Researcher: The target is a GrpB family protein from Paenibacillus solanacearum, and the binder is a 66-residue minibinder.

Target: MERNVVIVPYRSDWSAQYEKASEEVKEVFGSAILGMEHIGSTSVKGLSAKPIIDFMVGVHDLSVVNPFIEPLRDIRFEHVFHPELPNRRFFRRGERGAGTHHLHIYTFGSDEWNQNLLFRNYLRANSDALKRYEQLKKQLADQYPQDRAAYTKAKHPFITEIIEMAKTSISF

Starting binder: MTAEEKIKEYRKLLIKNYFEDKDSGDASFVNRIKKYMLKQFKETGNYEKYDEVLEIFDDFIELDPF

A model of the two together, with the target as the first chain:
């Protein structure tokens, strides 16, 4: 049975939860890390969100991740393999659908890397956009309380709009 | 078609229709595919394979950082 979509008020300790996990992951990857960022809704102060910390690591090439799969498991980040998504790697800390952290790995400077930052930075800088996204998520959670796929899909027109607005707000 | 081959095909079908589906909720093609899969795996005694396909699809949805 699918879990309900749960949105909770912003928690000030989410940044500390990111920092602690990021330190552990830095020890594993060492010099392979080209960038590391807190992303997603928990990275935006004041934004209600599912209480799961999304963060990302940028690497030169995704093949560098392979030797780190076992060390990441030692710190409770389990690899979730999905052959249809070759341009990223994904690790989950905690149980399926009820984890504490999601580690996303992209090629540094890729479109995927950049879009996460554009979205985050725009919401951090634009309180009206933050409020609109929060209300949208609450409305969609009410509309699709047991359909995570529909909830996730229905957010994307807004997400696309924000990323496009962020691109036009950034010169060059 | 083997059970493993069916799992791969249903996984692809769910993901394709997730991106392409214009309907939502119970009317969505994704949810209709899920109902069809359940019937097919139930009739062959393969309930665990239905759960396996759903777990893979749920993992795909979980990868969305937004």
């Amino acid at each position: 049975m699918e879990r309900n979509v749960v949105i909770v008020p912003y928690r000030s300790d989410w940044s500390a939860q990111y920092e602690k996990a990021s330190e552990e992951v830095k020890e594993v990857f060492g010099s392979a890390i080209l960038g590391m960022e807190h992303i997603g809704s928990t990275s935006v102060k004041g934004l209600s969100a599912k209480p799961i910390i999304d963060f990302m690591v940028g690497v030169h090439d995704l093949s560098v991740v392979n030797p780190f799969i076992e060390p990441l498991r030692d710190i409770r980040f389990e690899h979730v393999f999905h052959p249809e998504l070759p341009n990223r790697r994904f690790f989950r800390r905690g149980e399926r659908g009820a984890g504490t952290h999601h580690l996303h790995i992209y090629t540094f400077g890729s479109d995927e890397w950049n879009q996460n930052l554009l979205f985050r930075n725009y919401l951090r800088a634009n309180s009206d956009a933050l409020k609109r996204y929060e209300q949208l998520k609450k409305q969609l959670a009410d509309q699709y309380p047991q359909d995570r796929a529909a909830y996730t899909k229905a957010k994307h027109p807004f997400i696309t709009e924000i990323i496009e607005m962020a691109k036009t707000s950034i010169s060059f | 078609m083997t059970a493993e081959e069916k799992i791969k095909e249903y996984r692809k079908l769910l993901i394709k229709n997730y991106f392409e589906d214009k309907d939502s909720g119970d009317a969505s093609f994704v949810n209709r595919i899920k109902k069809y899969m359940l019937k097919q795996f139930k009739e062959t005694g393969n309930y665990e394979k239905y759960d396996e396909v759903l777990e893979i699809f749920d993992d795909f949805i979980e990868l969305d950082p937004f």

What is the site like?

Modeller: It includes a basic patch around the target's R92 and R96, a loop carrying H82 to L85, and helical surfaces around A149 and F119. All structures and outcomes here are computed, with no experiment behind them.

Researcher: The first trial is E62Y. The binder's E62 makes a salt bridge with the target's R92 and hydrogen bonds with G97 and H102. What is the expected effect?

Modeller: Weaker predicted binding, so the start remains the current lead. Tyrosine lies against the target's V80, H82 and F90, but the pose shifts. Losing the charge beside R92 probably outweighs the added packing.

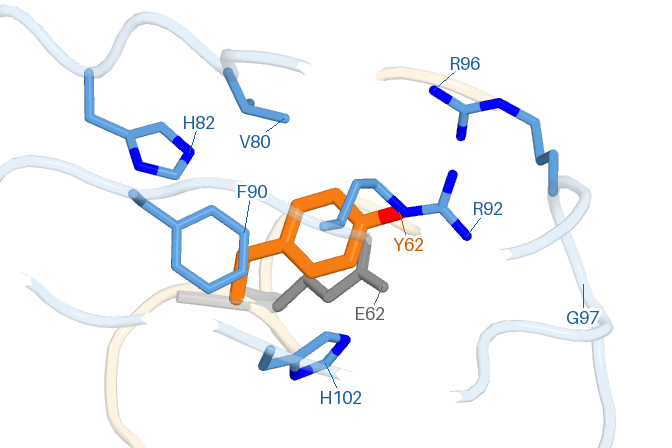
E62Y near the target's H82, F90 and R92, with the old side chain gray, the new one orange and target residues blue. The close-ups each come from a single predicted structure, whose polar contacts are dashed; the text counts only contacts that most of the models share.

Researcher: Next come K22T and E62D, the shorter acid. K22 has no steady target contact. Good or bad news?

Modeller: Good news: predicted binding rises, and both swaps enter the current lead. D62 pairs with the target's R3, K50, R92 and R148, while T22 makes no lasting contact. Aspartate's fit among these positive charges is the likelier cause, though it isn't tested alone.

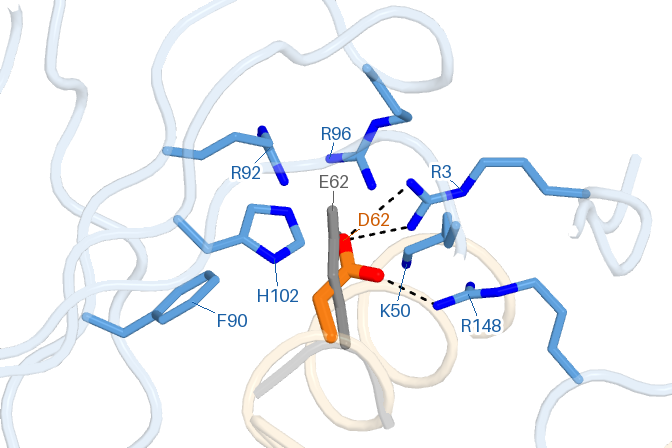
E62D among the target's R3, K50, R92 and R148.

Researcher: Do E20Q and D59W leave binding intact? E20 grazes the target's K153, and D59 pairs with R3, R92 and R96.

Modeller: They change it for the worse in the prediction. Q20 still grazes K153, and W59 rests on V80 and R92 without salt bridges. I suspect the missing charge at 59.

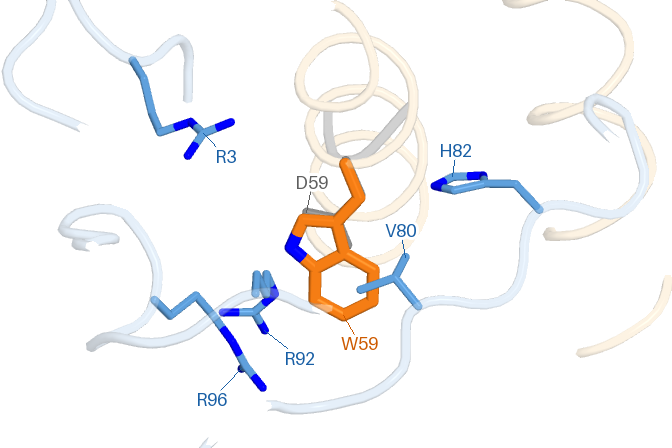
D59W beside the target's V80, R92 and R96.

Researcher: What about K34R with L63M? K34 pairs with the target's E2, and L63 sits against H82 and F90.

Modeller: They are expected to diminish binding. R34 adds a salt bridge to the target's D147 and M63 reaches L85 and R88, while a few contacts elsewhere disappear. The contacts don't clearly explain this result.

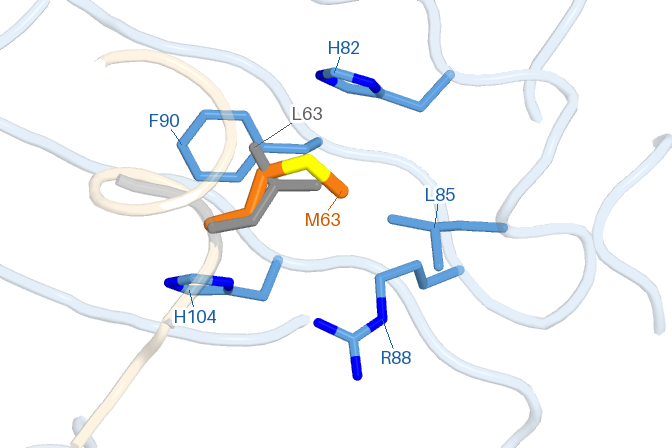
L63M beside the target's H82, L85 and F90.

Researcher: D21 has a backbone hydrogen bond with the target's K153. What's the news on D21N?

Modeller: Predicted binding suffers. N21 only brushes K153, so a negative charge may help hold this binder loop near the lysine.

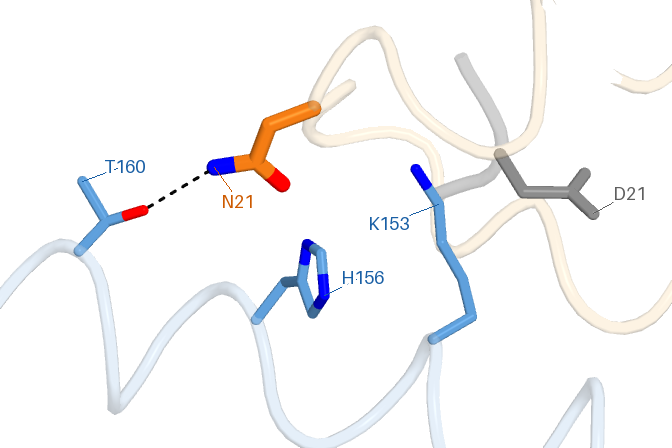
D21N near the target's K153, with the old binder laid onto the new pose.

Researcher: Now R11E with F66S. R11 pairs with the target's E84, and F66 nestles among N116, F119, I159 and I163. Does binding change?

Modeller: Yes, it is predicted to be far worse, and the binder can't be placed reliably. One swap could repel E84 and the other empty a largely hydrophobic pocket, so either might be responsible.

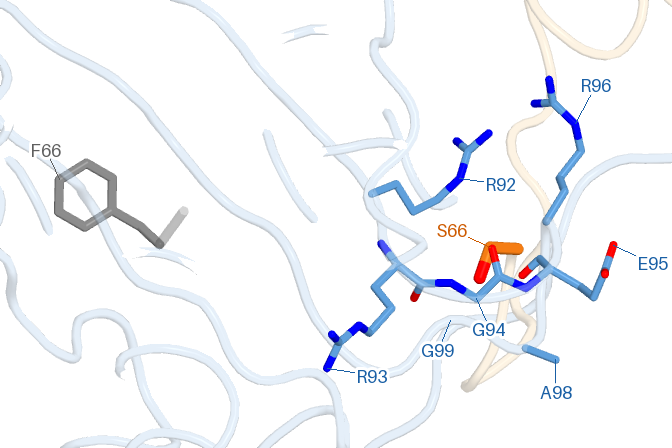
F66S with the variant laid onto the earlier pose, showing the target's R92 to R96, A98 and G99.

Researcher: What should I expect from Y18F with F66L? Y18 touches the target's A149 and K153, and F66 occupies that pocket.

Modeller: Lower predicted affinity. F18 gains the target's T152 but loses a hydrogen bond to K153. L66 keeps F119 and I159 but misses N116 and I163. Leucine may underfill the pocket, though the swaps aren't separated.

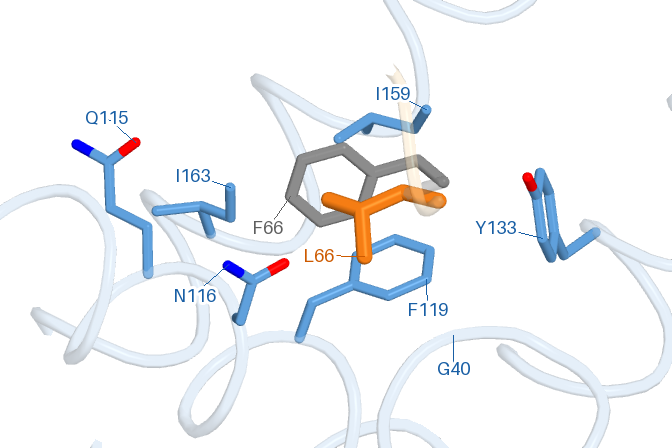
L66 from the F66L swap, beside the target's F119, I159 and I163.

Researcher: D21N returns with D62S. D21 bonds to the target's K153, and D62 has its salt bridges. Good or bad?

Modeller: Bad: modelled binding falls sharply. N21 has no stable partner, and S62 touches only F90. The drop exceeds that of D21N alone, suggesting that the acid at 62 matters.

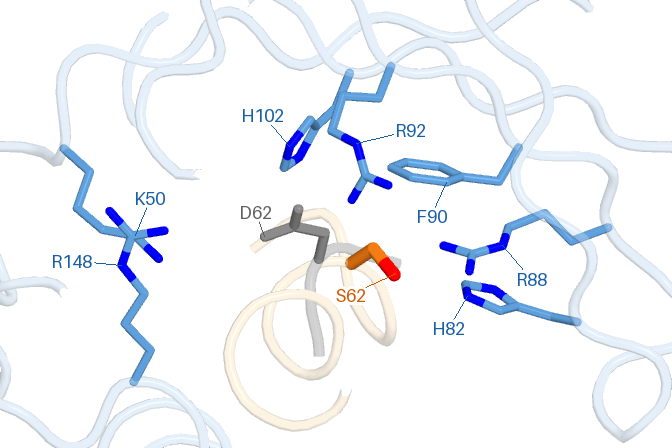
D62S near the target's K50, F90, R92 and R148.

Researcher: Does R11M alone preserve binding? Besides pairing with the target's E84, R11 bonds to the backbone of F81.

Modeller: No, the prediction is much worse, with no trustworthy pose. Methionine is long but uncharged, so arginine's charge and hydrogen bonding probably anchor this end.

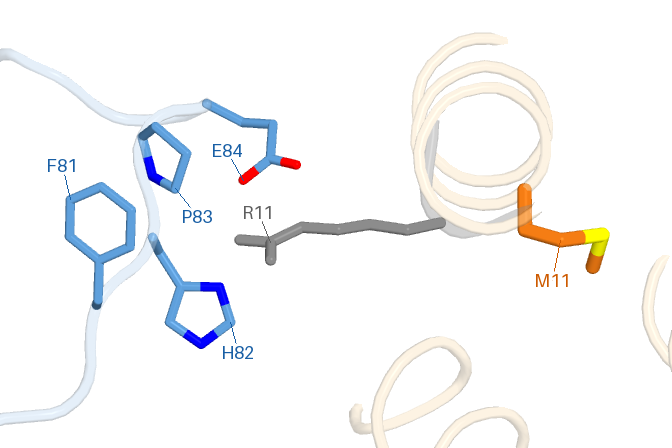
R11M near the target's F81 and E84, with the variant laid onto the earlier pose.

Researcher: What do F19D and F60S do? F19 skims the target's K153, and F60 leans on L85.

Modeller: They are expected to weaken binding greatly, leaving the pose uncertain. These rings may also support the binder's own fold, but neither swap can be singled out.

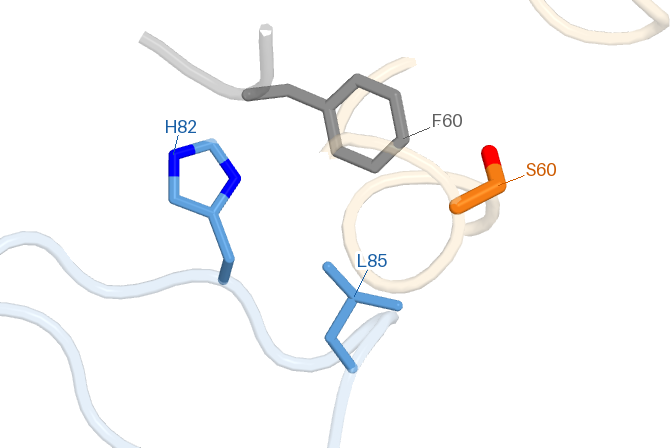
F60S near the target's H82 and L85, with the variant laid onto the earlier pose.

Researcher: How does D59T fare, given D59's pairing with the target's arginines?

Modeller: Predicted binding suffers. T59 retains only the contact with V80. Small threonine and bulky tryptophan both lose the salt bridges, which points to charge more than size.

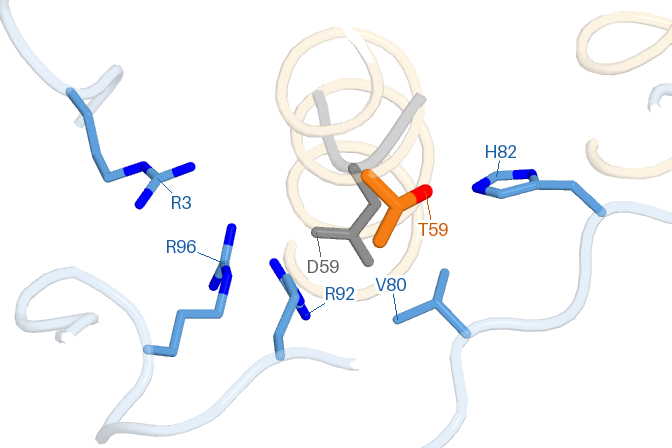
D59T beside the target's R3, V80, R92 and R96.

Researcher: Next are F60H and F66V, at the rings touching the target's L85 and F119 respectively. Is binding intact?

Modeller: It changes greatly for the worse in the model, with no dependable placement. Histidine is more polar and valine smaller, so both plausibly cost hydrophobic packing.

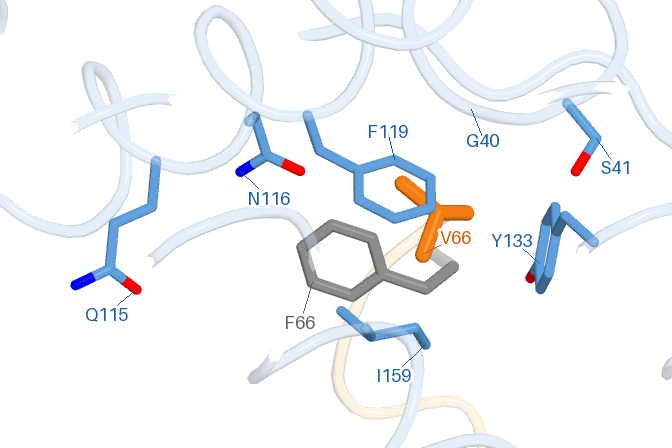
F66V near the target's N116, F119 and I159.

Researcher: And G25L with L63F? G25 grazes the target's Y144 and D147, and L63 meets H82 and F90.

Modeller: Binding is expected to drop steeply, and the pose is unresolved. The binder's loop may need glycine's flexibility, or phenylalanine may crowd position 63.

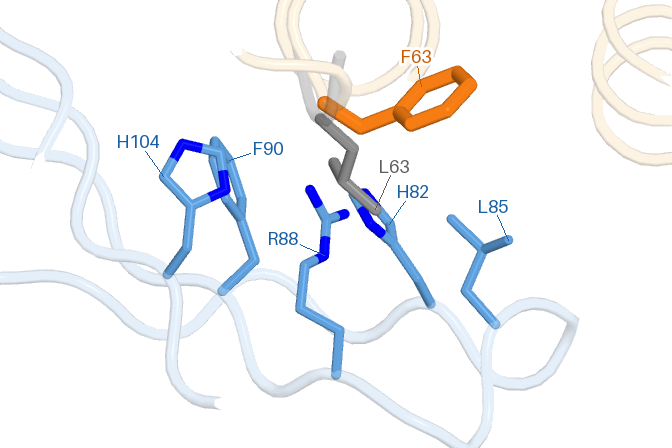
L63F beside the target's H82, R88 and F90.

Researcher: I15 rests against the target's E84. Is I15F good or bad news?

Modeller: Good: computed binding rises, and this becomes the current lead. F15 reaches both E84 and L85, probably covering more of that target loop. Elsewhere, the binder's S28 gains a hydrogen bond to the target's D147, while Y18 loses its contacts.

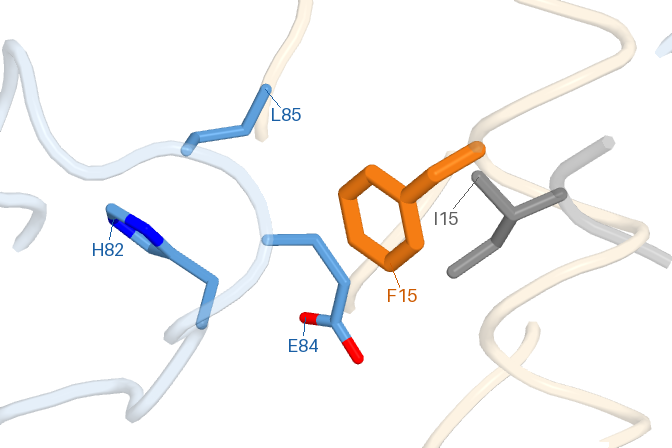
I15F beside the target's E84 and L85.

Researcher: Do F60A and P65K change things? F60 now just brushes the target's A149, and P65 lies on H104.

Modeller: Yes, predicted binding is far poorer, with no reliable pose. Losing the ring's bulk or proline's rigidity could each account for it.

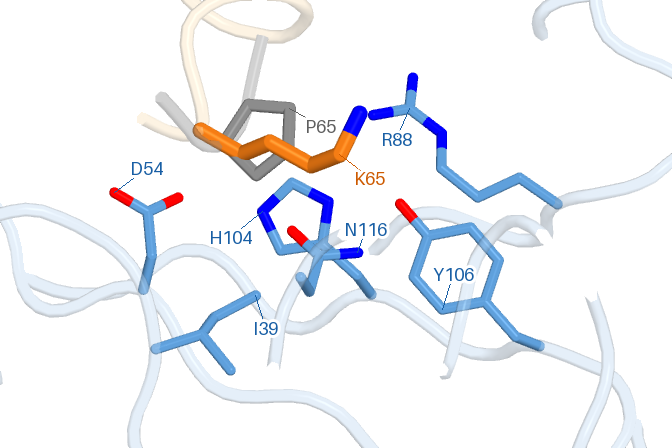
P65K near the target's R88, H104 and Y106.

Researcher: What is expected of Y18F with A27V? Y18 now lacks a steady partner, and A27 touches the target's A150.

Modeller: Enhanced predicted binding, so both join the current lead. F18 settles on the target's A149 and T152, and V27 spans Y144, A150, K153 and A154. Both plausibly improve nonpolar packing, though neither is isolated. This also fits F66L being the liability in the earlier Y18F trial.

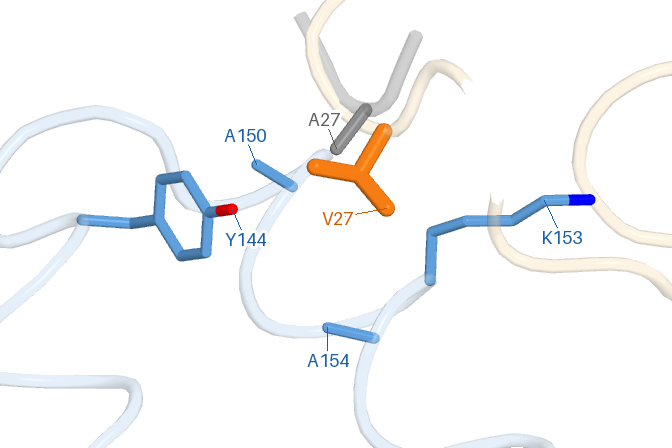
A27V among the target's Y144, A150, K153 and A154.

Researcher: S28 has that hydrogen bond to the target's D147. What's the news on S28P?

Modeller: Predicted binding suffers badly. P28 holds no target contact, and the binder's V27 loses the target's Y144. Proline cannot donate a hydrogen bond and may distort the neighboring backbone.

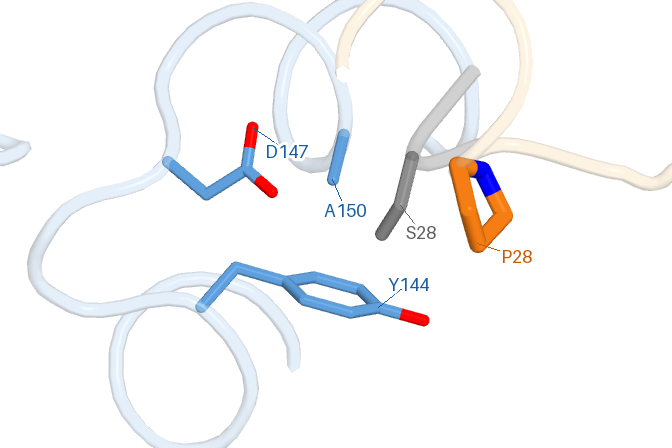
S28P near the target's Y144, D147 and A150.

Researcher: Does P65L leave binding intact? P65 still lies on the target's H104.

Modeller: No, it is predicted to be much weaker. L65 only skims R88, H104, Y106 and N116. Proline probably supplies a compact fit and sets the shape of the binder's tail.

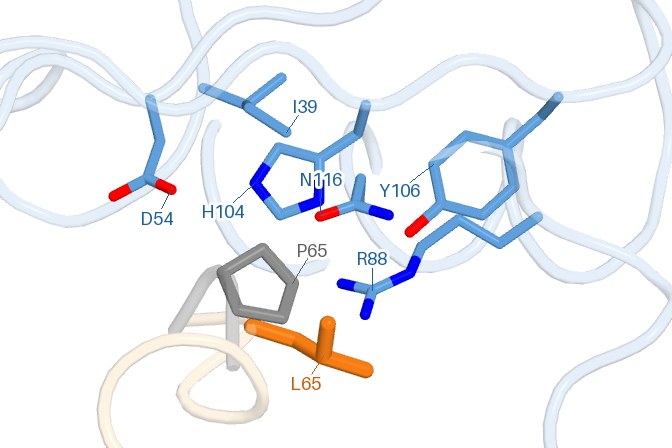
P65L near the target's R88, H104, Y106 and N116.

Researcher: Which design is best overall?

Modeller: The one carrying I15F, Y18F, K22T, A27V and E62D. It is predicted to bind far better than the start, with a confidently modelled interface.

Final binder: MTAEEKIKEYRKLLFKNFFEDTDSGDVSFVNRIKKYMLKQFKETGNYEKYDEVLEIFDDFIDLDPF

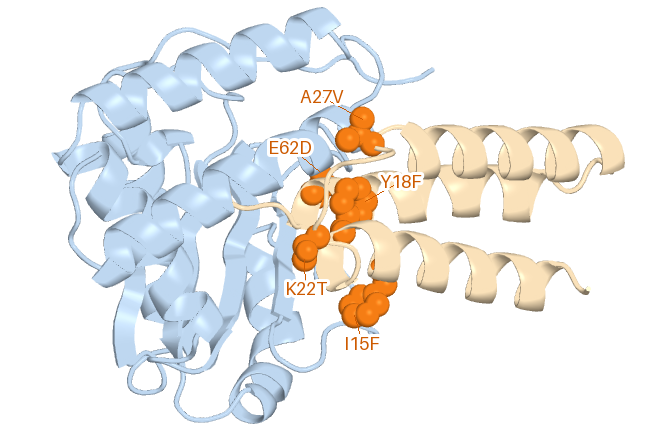
The final complex, with the target pale blue, the binder pale orange and the changed side chains as orange spheres.

Researcher: So what does this target want from a binder?

Modeller: The predictions favor aspartates at binder positions 59 and 62 facing the target's arginines, another at 21 near K153, and arginine at 11 opposite E84. They favor phenylalanine at 15 over L85, serine at 28 bonding to D147, and proline at 65 against H104. Paired swaps give less certain support to F18 and V27 on the target's A149 helix, F60 and L63 near H82, and F66 in the F119 pocket. They disfavor neutralizing those charges, shrinking the rings at 60 and 66, placing proline at 28 or removing it from 65.